# Side-chain preferences of a minibinder against a FlbD family protein

## The starting interface

The starting design is an 82-residue minibinder that sits across a strand and a helix of its target, a flagellar FlbD family protein from Desulfobulbus. All structures and effects on binding described here are computed, not measured.

Target sequence: MIKLTRINHSEFYLNPDLIKGIEQTPDTIITLINGDHVLVREKAEEIIDKIIDFRVRVIHQSRQDVTL

Starting design: GPASEPFALAIPVLYYVIAQDARGEIRIRMARSRRDMRRIVRDFIRENPALRDEFREKRRRYGDDDPANIAAFRRWRRKRQQ

Structure prediction before any mutation:
């Protein structure tokens, strides 16, 4: 899950696997796999960096578990 | 302000294709497979031919090297913040 902020300042958590695409022109619009659109305050590159950090943490945890 | 330099990168480990045009507009698409990733790249180039050399150079330089592709993305992100 990654934490994001709607334009109205409300916060929410999103599973990155539900993201179909992101456009920034200059507002950031997330398109979900179900076709819904969500406007967020984060920049597109910030969202991608959050996804990278989330996935890196999952990989590290899996590797540590394997070493047991 | 000044026109942005184009940026284009396919990140295989994330299944994301990222592009920024000369106007600074960003588009990111999640691929469902490596074949789908190639199709998305082709579609981005069709819509903006100026991205062709950027995609080809990044593919030639980084290939499937996940740390290198992520580092290229992060260098680009840092430049945008300046």
């Amino acid at each position: 899950m990654i934490k994001l902020t709607r334009i109205n300042h409300s916060e929410f958590y999103l599973n990155p696997d539900l993201i179909k695409g992101i456009e920034q022109t200059p507002d950031t619009i997330i398109t979900l796999i179900n076709g819904d659109h969500v406007l967020v305050r984060e920049k597109a590159e910030e969202i991608i960096d959050k996804i990278i950090d989330f996935r890196v943490r999952v990989i590290h945890q899996s590797r540590q578990d394997v070493t047991l | 302000g000044p026109a942005s330099e184009p940026f284009a990168l396919a990140i295989p480990v994330l299944y994301y294709v990222i592009a920024q045009d000369a106007r600074g507009e960003i588009r990111i698409r999640m691929a469902r497979s490596r074949r789908d990733m190639r199709r998305i790249v082709r579609d981005f180039i069709r819509e903006n031919p100026a991205l062709r050399d950027e995609f080809r150079e990044k593919r030639r330089r980084y290939g499937d090297d996940d740390p290198a592709n992520i580092a290229a993305f992060r260098r680009w992100r840092r430049k945008r913040q300046q």

The binder's third strand pairs with the target strand, with backbone hydrogen bonds joining binder Ile26, Ile28 and Met30 to target Gln24, Ile22 and Lys20, respectively. The target helix presents a hydrophobic patch of Ile48, Ile51 and Ile52, covered by binder Leu14, Tyr16, Ile28, Ile70 and Phe73. Beside this patch, target Glu45, Asp49 and Asp53 form an acidic rim that makes salt bridges with arginines of the binder's third helix.

Each design is compared with the baseline, the best design up to that point, which is initially the starting sequence.

## The paired strand near target Gln24

The swap I26Y puts tyrosine in place of binder Ile26, which rests against target Gln24 and pairs with its backbone. The result is a large predicted loss. No reliable bound arrangement emerges, so the new contacts are unknown. Possibly the long aromatic side chain cannot fit where a compact, β-branched one does.

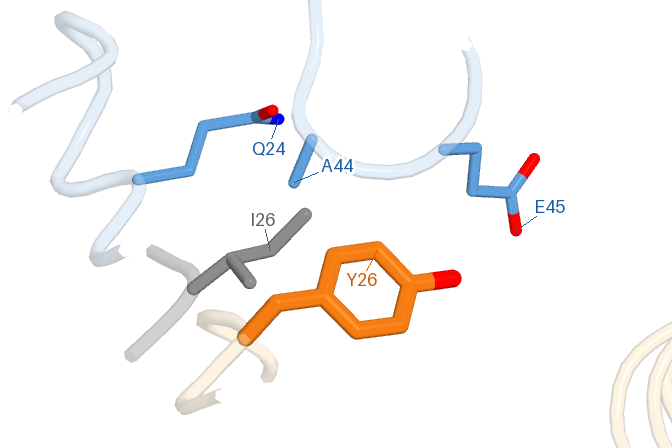
I26Y near target Gln24, Ala44 and Glu45, with the old side chain in gray, the new one in orange and target residues in blue. These views use one predicted model apiece and draw its polar contacts as dashes; only those that persist from model to model count as bonds in the text.

E25R reverses the charge of the neighbouring binder residue, Glu25, which touches target Thr25. Predicted binding is essentially unchanged, and the baseline keeps glutamate. Arginine touches the same threonine, suggesting that this uncharged partner has little preference for either charge.

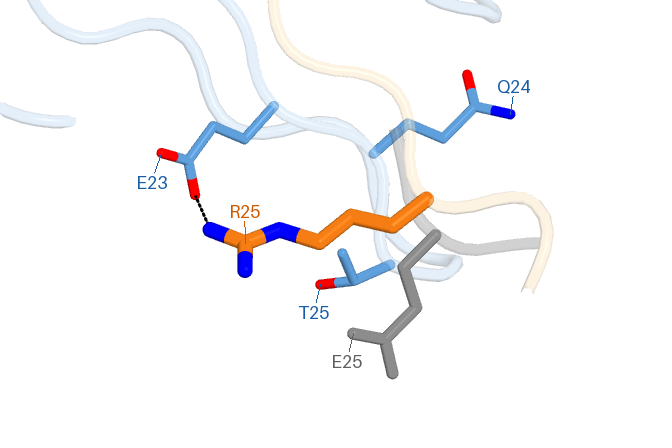
E25R alongside target Glu23, Gln24 and Thr25.

## The binder's third helix

Binder Trp76 lies against target Glu45, and W76H exchanges it for histidine. This swap is predicted to impair binding. His76 makes no lasting contact with the target, probably because its single ring lacks the reach and surface of the indole.

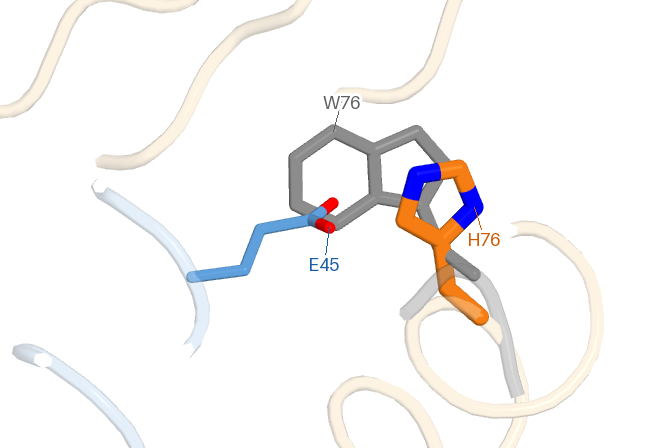
W76H beside target Glu45.

I70F introduces a ring at binder Ile70, whose partner is target Ile52. A large predicted loss follows, even though phenylalanine retains that partner and also reaches target Val56. The contacts do not explain the loss, although a rigid ring may sit awkwardly between the helices. Touching more of the target need not mean fitting it better.

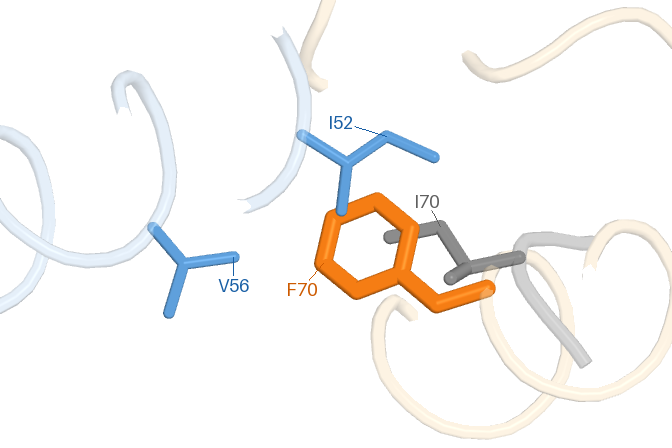
I70F with target Ile52 and Val56.

In F73K, lysine replaces binder Phe73, which nestles among target Glu45, Ile48, Asp49 and Ile52. The swap is predicted to impair binding severely, and the binder can no longer be placed with confidence. Lysine might seem suited to the acids, but the ring's likely role is to cover the isoleucines, where a buried charge would be costly.

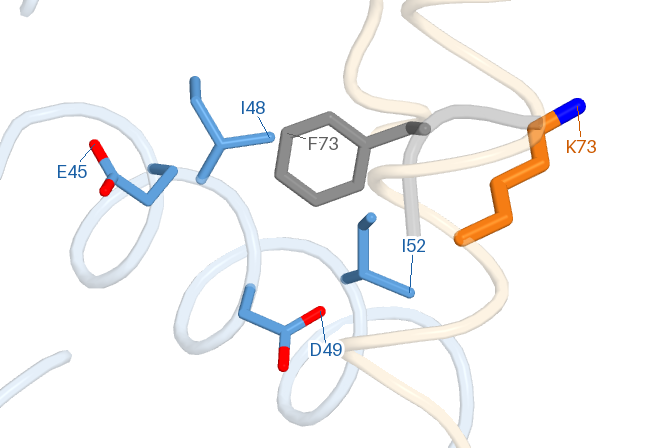
F73K laid onto the earlier design's pose, among target Glu45, Ile48, Asp49 and Ile52.

## The binder's second and third strands

Y16I shortens binder Tyr16, a second-strand residue in contact with target Ile48 and Ile51. Against the starting design, it gives a predicted loss. Ile16 reaches only Ile48 and the binder shifts, with its Pro12 backbone hydrogen bonding to target Arg55 and its Arg32 to the backbone of target Asp17. These additions apparently do not make up for the altered packing.

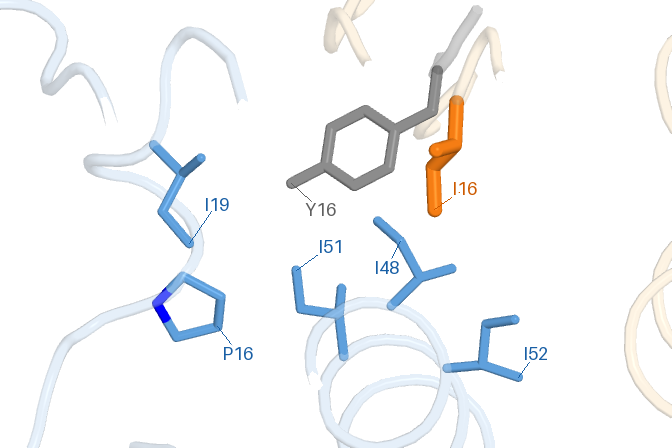
Y16I with target Pro16, Ile19, Ile48, Ile51 and Ile52.

Binder Ile28 sits between the target's strand and helix, touching Ile22, Ala44 and Ile48. Exchanging it for its isomer, I28L, is predicted to impair binding. Leucine keeps the backbone pairing and the contacts with Ile22 and Ile48, but not Ala44. Binder Tyr16 also loses target Ile48, while binder Arg29 gains a salt bridge to target Glu23. Moving the branch point outward may disturb the neighbouring packing.

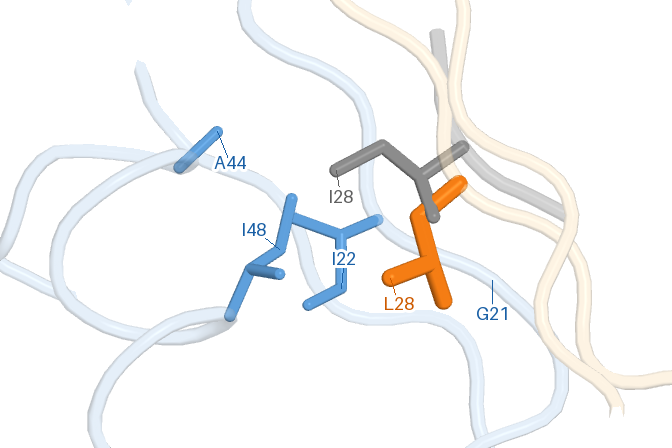
I28L among target Gly21, Ile22, Ala44 and Ile48.

R27A trims binder Arg27, which lies along target Glu23, to a methyl group. The design shows a predicted loss. Alanine only grazes target Ile22 and Glu23, so the likely cost is lost contact surface, together with the removal of a positive charge near an acid.

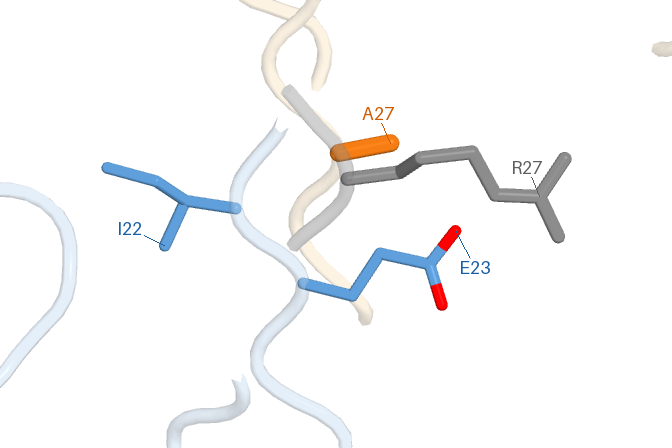
R27A opposite target Ile22 and Glu23.

I28V removes one carbon from binder Ile28, the residue facing target Ile22, Ala44 and Ile48. It is predicted to improve binding, and this design becomes the baseline. Valine preserves the backbone pairing and touches Ile22 and Ile48, while binder Arg77 picks up target Glu46. Since leucine has the same direct partners, shape probably decides the outcome: valine keeps the β-branching that suits a strand while taking up less room.

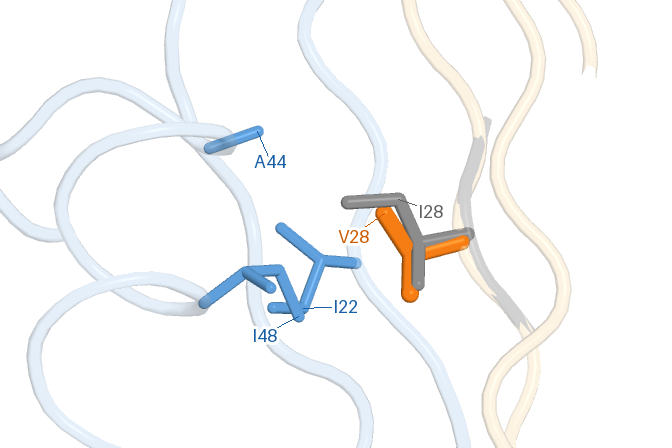
I28V among target Ile22, Ala44 and Ile48.

In this baseline, binder Ile18 touches target Ile48. Enlarging it with I18F brings a predicted loss. The ring meets target Ala44 and Glu45 instead, and although binder Arg29 gains a salt bridge to target Glu23, binder Leu14 loses its hydrogen bond to target Arg55. Binder Phe73 and Arg80 also lose their packing against target Asp49 and Glu45, respectively. The added bulk seems to loosen the hold along the target helix.

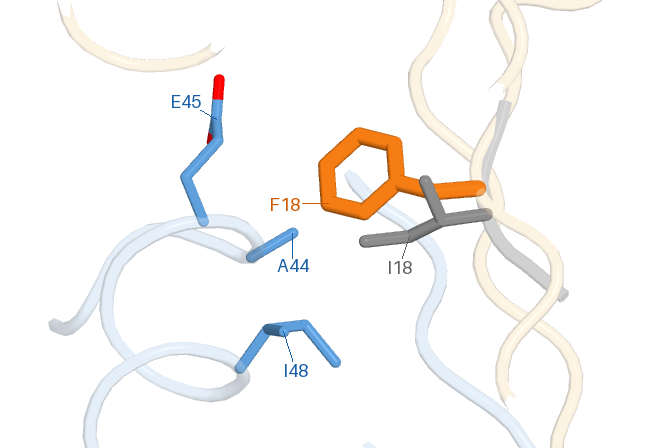
I18F near target Ala44, Glu45 and Ile48.

Y16I is now combined with Val28, again removing the binder tyrosine that contacts target Ile48 and Ile51. Here the result is a predicted gain, and the swap joins the baseline. Ile16 again touches only Ile48, but the binder stays in place. Binder positions 16 and 28 both adjoin target Ile48, so the side chain that fits best at one plausibly depends on the other.

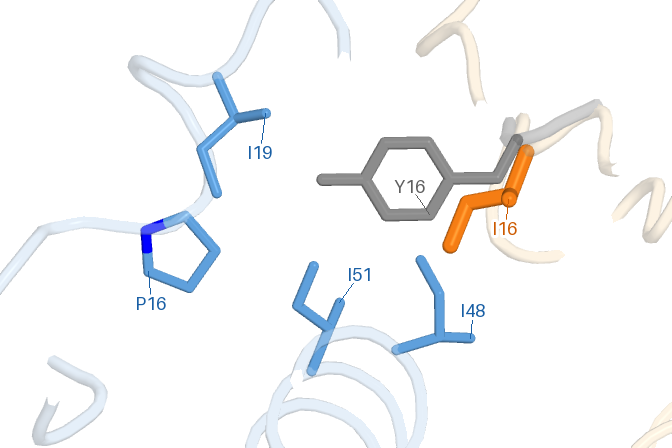
Y16I with target Pro16, Ile19, Ile48 and Ile51.

## Contacts with target Gln24 and Thr25

With Ile16 and Val28 present, E25R replaces the binder glutamate next to target Thr25. On this baseline it is predicted to impair binding greatly. Arginine still touches Thr25, but the binder moves, separating its Leu14, Ile16 and Ile26 from target Ile52, Ile48 and Ala44, respectively. That lost hydrophobic packing could account for the result, though the local contact does not explain the movement.

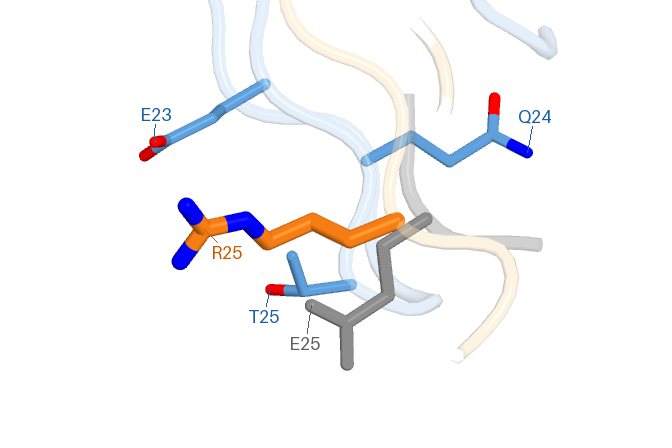
E25R next to target Glu23, Gln24 and Thr25.

I26Q places a polar side chain at binder Ile26, which now contacts target Ala44 as well as Gln24. The predicted loss is large. Glutamine retains the backbone hydrogen bond but neither packing contact, and the binder changes position. Together with the tyrosine design, this suggests that the site needs a compact hydrophobic side chain in addition to strand pairing.

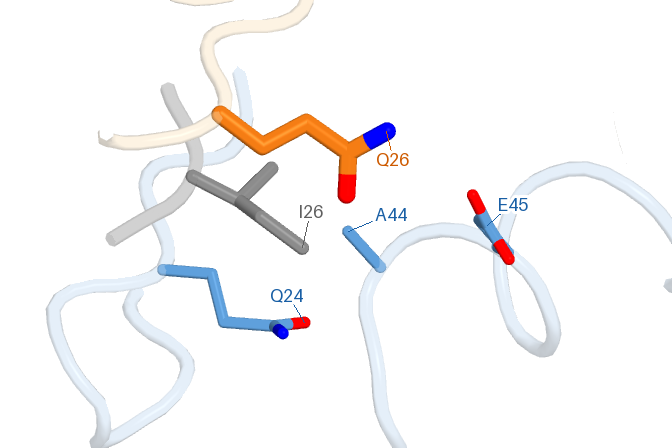
I26Q near target Gln24, Ala44 and Glu45.

## The helical face and the interface margins

D66L substitutes leucine for binder Asp66, a third-helix residue with no persistent target contact. The swap is predicted to improve binding and is carried forward. Leucine has no persistent contact either. Elsewhere, binder Ile16 and Arg77 lose packing against target Ile48 and Asp49, respectively, and binder Arg29 approaches the like-charged target Lys20. None of this explains the gain, which might reflect a steadier binder helix or less negative charge facing an acidic surface.

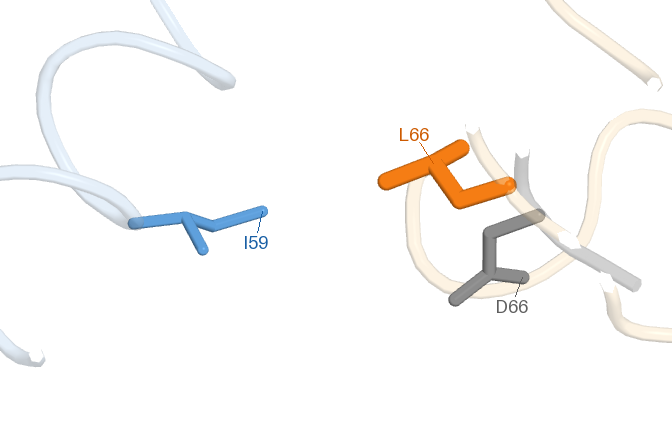
D66L with target Ile59.

Binder Arg77 lies across target Glu45 and Glu46 and forms a salt bridge with Asp49. Replacing it through R77V produces a large predicted loss. Valine touches only Glu45, and the binder is displaced: its Leu14 leaves target Ile52 and Arg55, its Phe73 leaves Asp49, and its Arg32 gains a hydrogen bond to the backbone of target Asp17. Arginine's length and charge probably anchor the helix to the acidic rim, and valine is also less suited to helices.

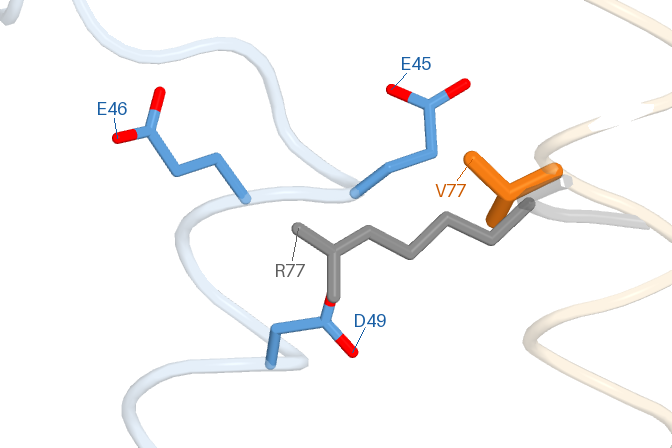
R77V facing target Glu45, Glu46 and Asp49.

On the baseline containing Leu66, E25R reverses the charge of binder Glu25, still beside target Thr25. The predicted effect is neutral, and the swap is not retained. Arginine keeps the threonine contact, as it does in both earlier settings, so its variable effect seems to depend on the rest of the binder.

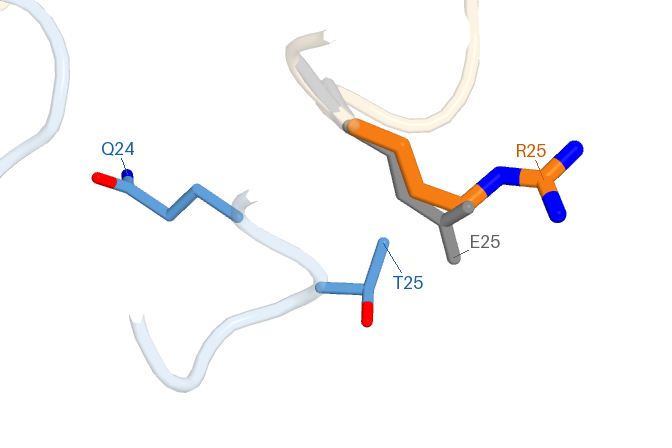
E25R beside target Gln24 and Thr25.

I70R places a charge at binder Ile70, which rests on target Ile52. It is predicted to impair binding sharply. Arg70 finds no stable partner, binder Arg77 loses target Glu46, and binder Arg29 moves away from target Lys20. Despite the acids nearby, this position appears to need a nonpolar side chain, and the phenylalanine design suggests that it should be modest in size.

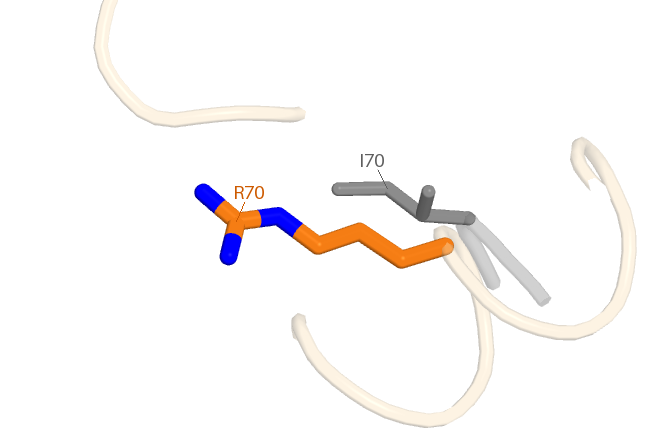
I70R with the old binder laid onto the new pose, where no target residue is close enough to be drawn.

## The interface as a whole

The best design overall carries Y16I/I28V/D66L and shows a large predicted gain over the start, with a confidently modelled interface.

Final design: GPASEPFALAIPVLYIVIAQDARGEIRVRMARSRRDMRRIVRDFIRENPALRDEFREKRRRYGDDLPANIAAFRRWRRKRQQ

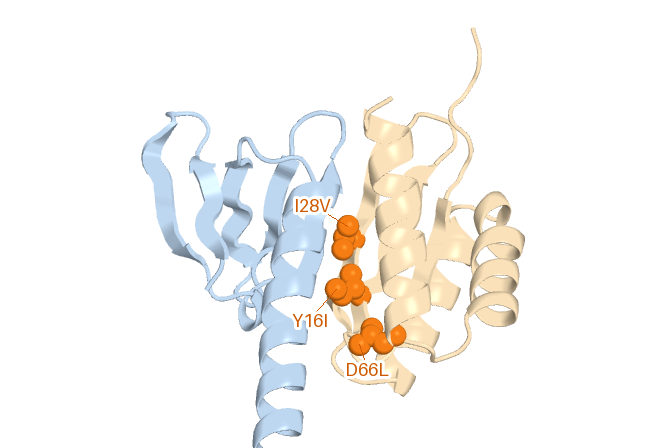
The final complex, with the target in pale blue, the binder in pale orange and the side chains changed by Y16I/I28V/D66L as orange spheres.

The predictions favor a binder that pairs with the target strand through the backbone at positions 26, 28 and 30 and offers compact, β-branched side chains nearby: isoleucine at 18 and 26, and valine at 28. Isoleucine at binder position 16 is favored with Val28 but not with Ile28. Leucine is preferred to aspartate at 66, although it lies outside the direct contacts.

Along the target helix, the favored arrangement covers the hydrophobic patch with binder Ile70 and Phe73 and meets the acidic rim with the broad ring of Trp76 and the long, positive Arg77. Binder Leu14, Arg74 and Arg80 add modelled contacts there, though their individual contributions are untested, and Arg27 is preferred to alanine opposite target Glu23.

The predictions argue against aromatic bulk at binder positions 18, 26 and 70, polar or charged side chains at 26, 70 and 73, leucine at 28, and shorter side chains at 27, 76 and 77. Arginine at 25 is also best avoided, since its predicted effect ranges from no change to a large loss.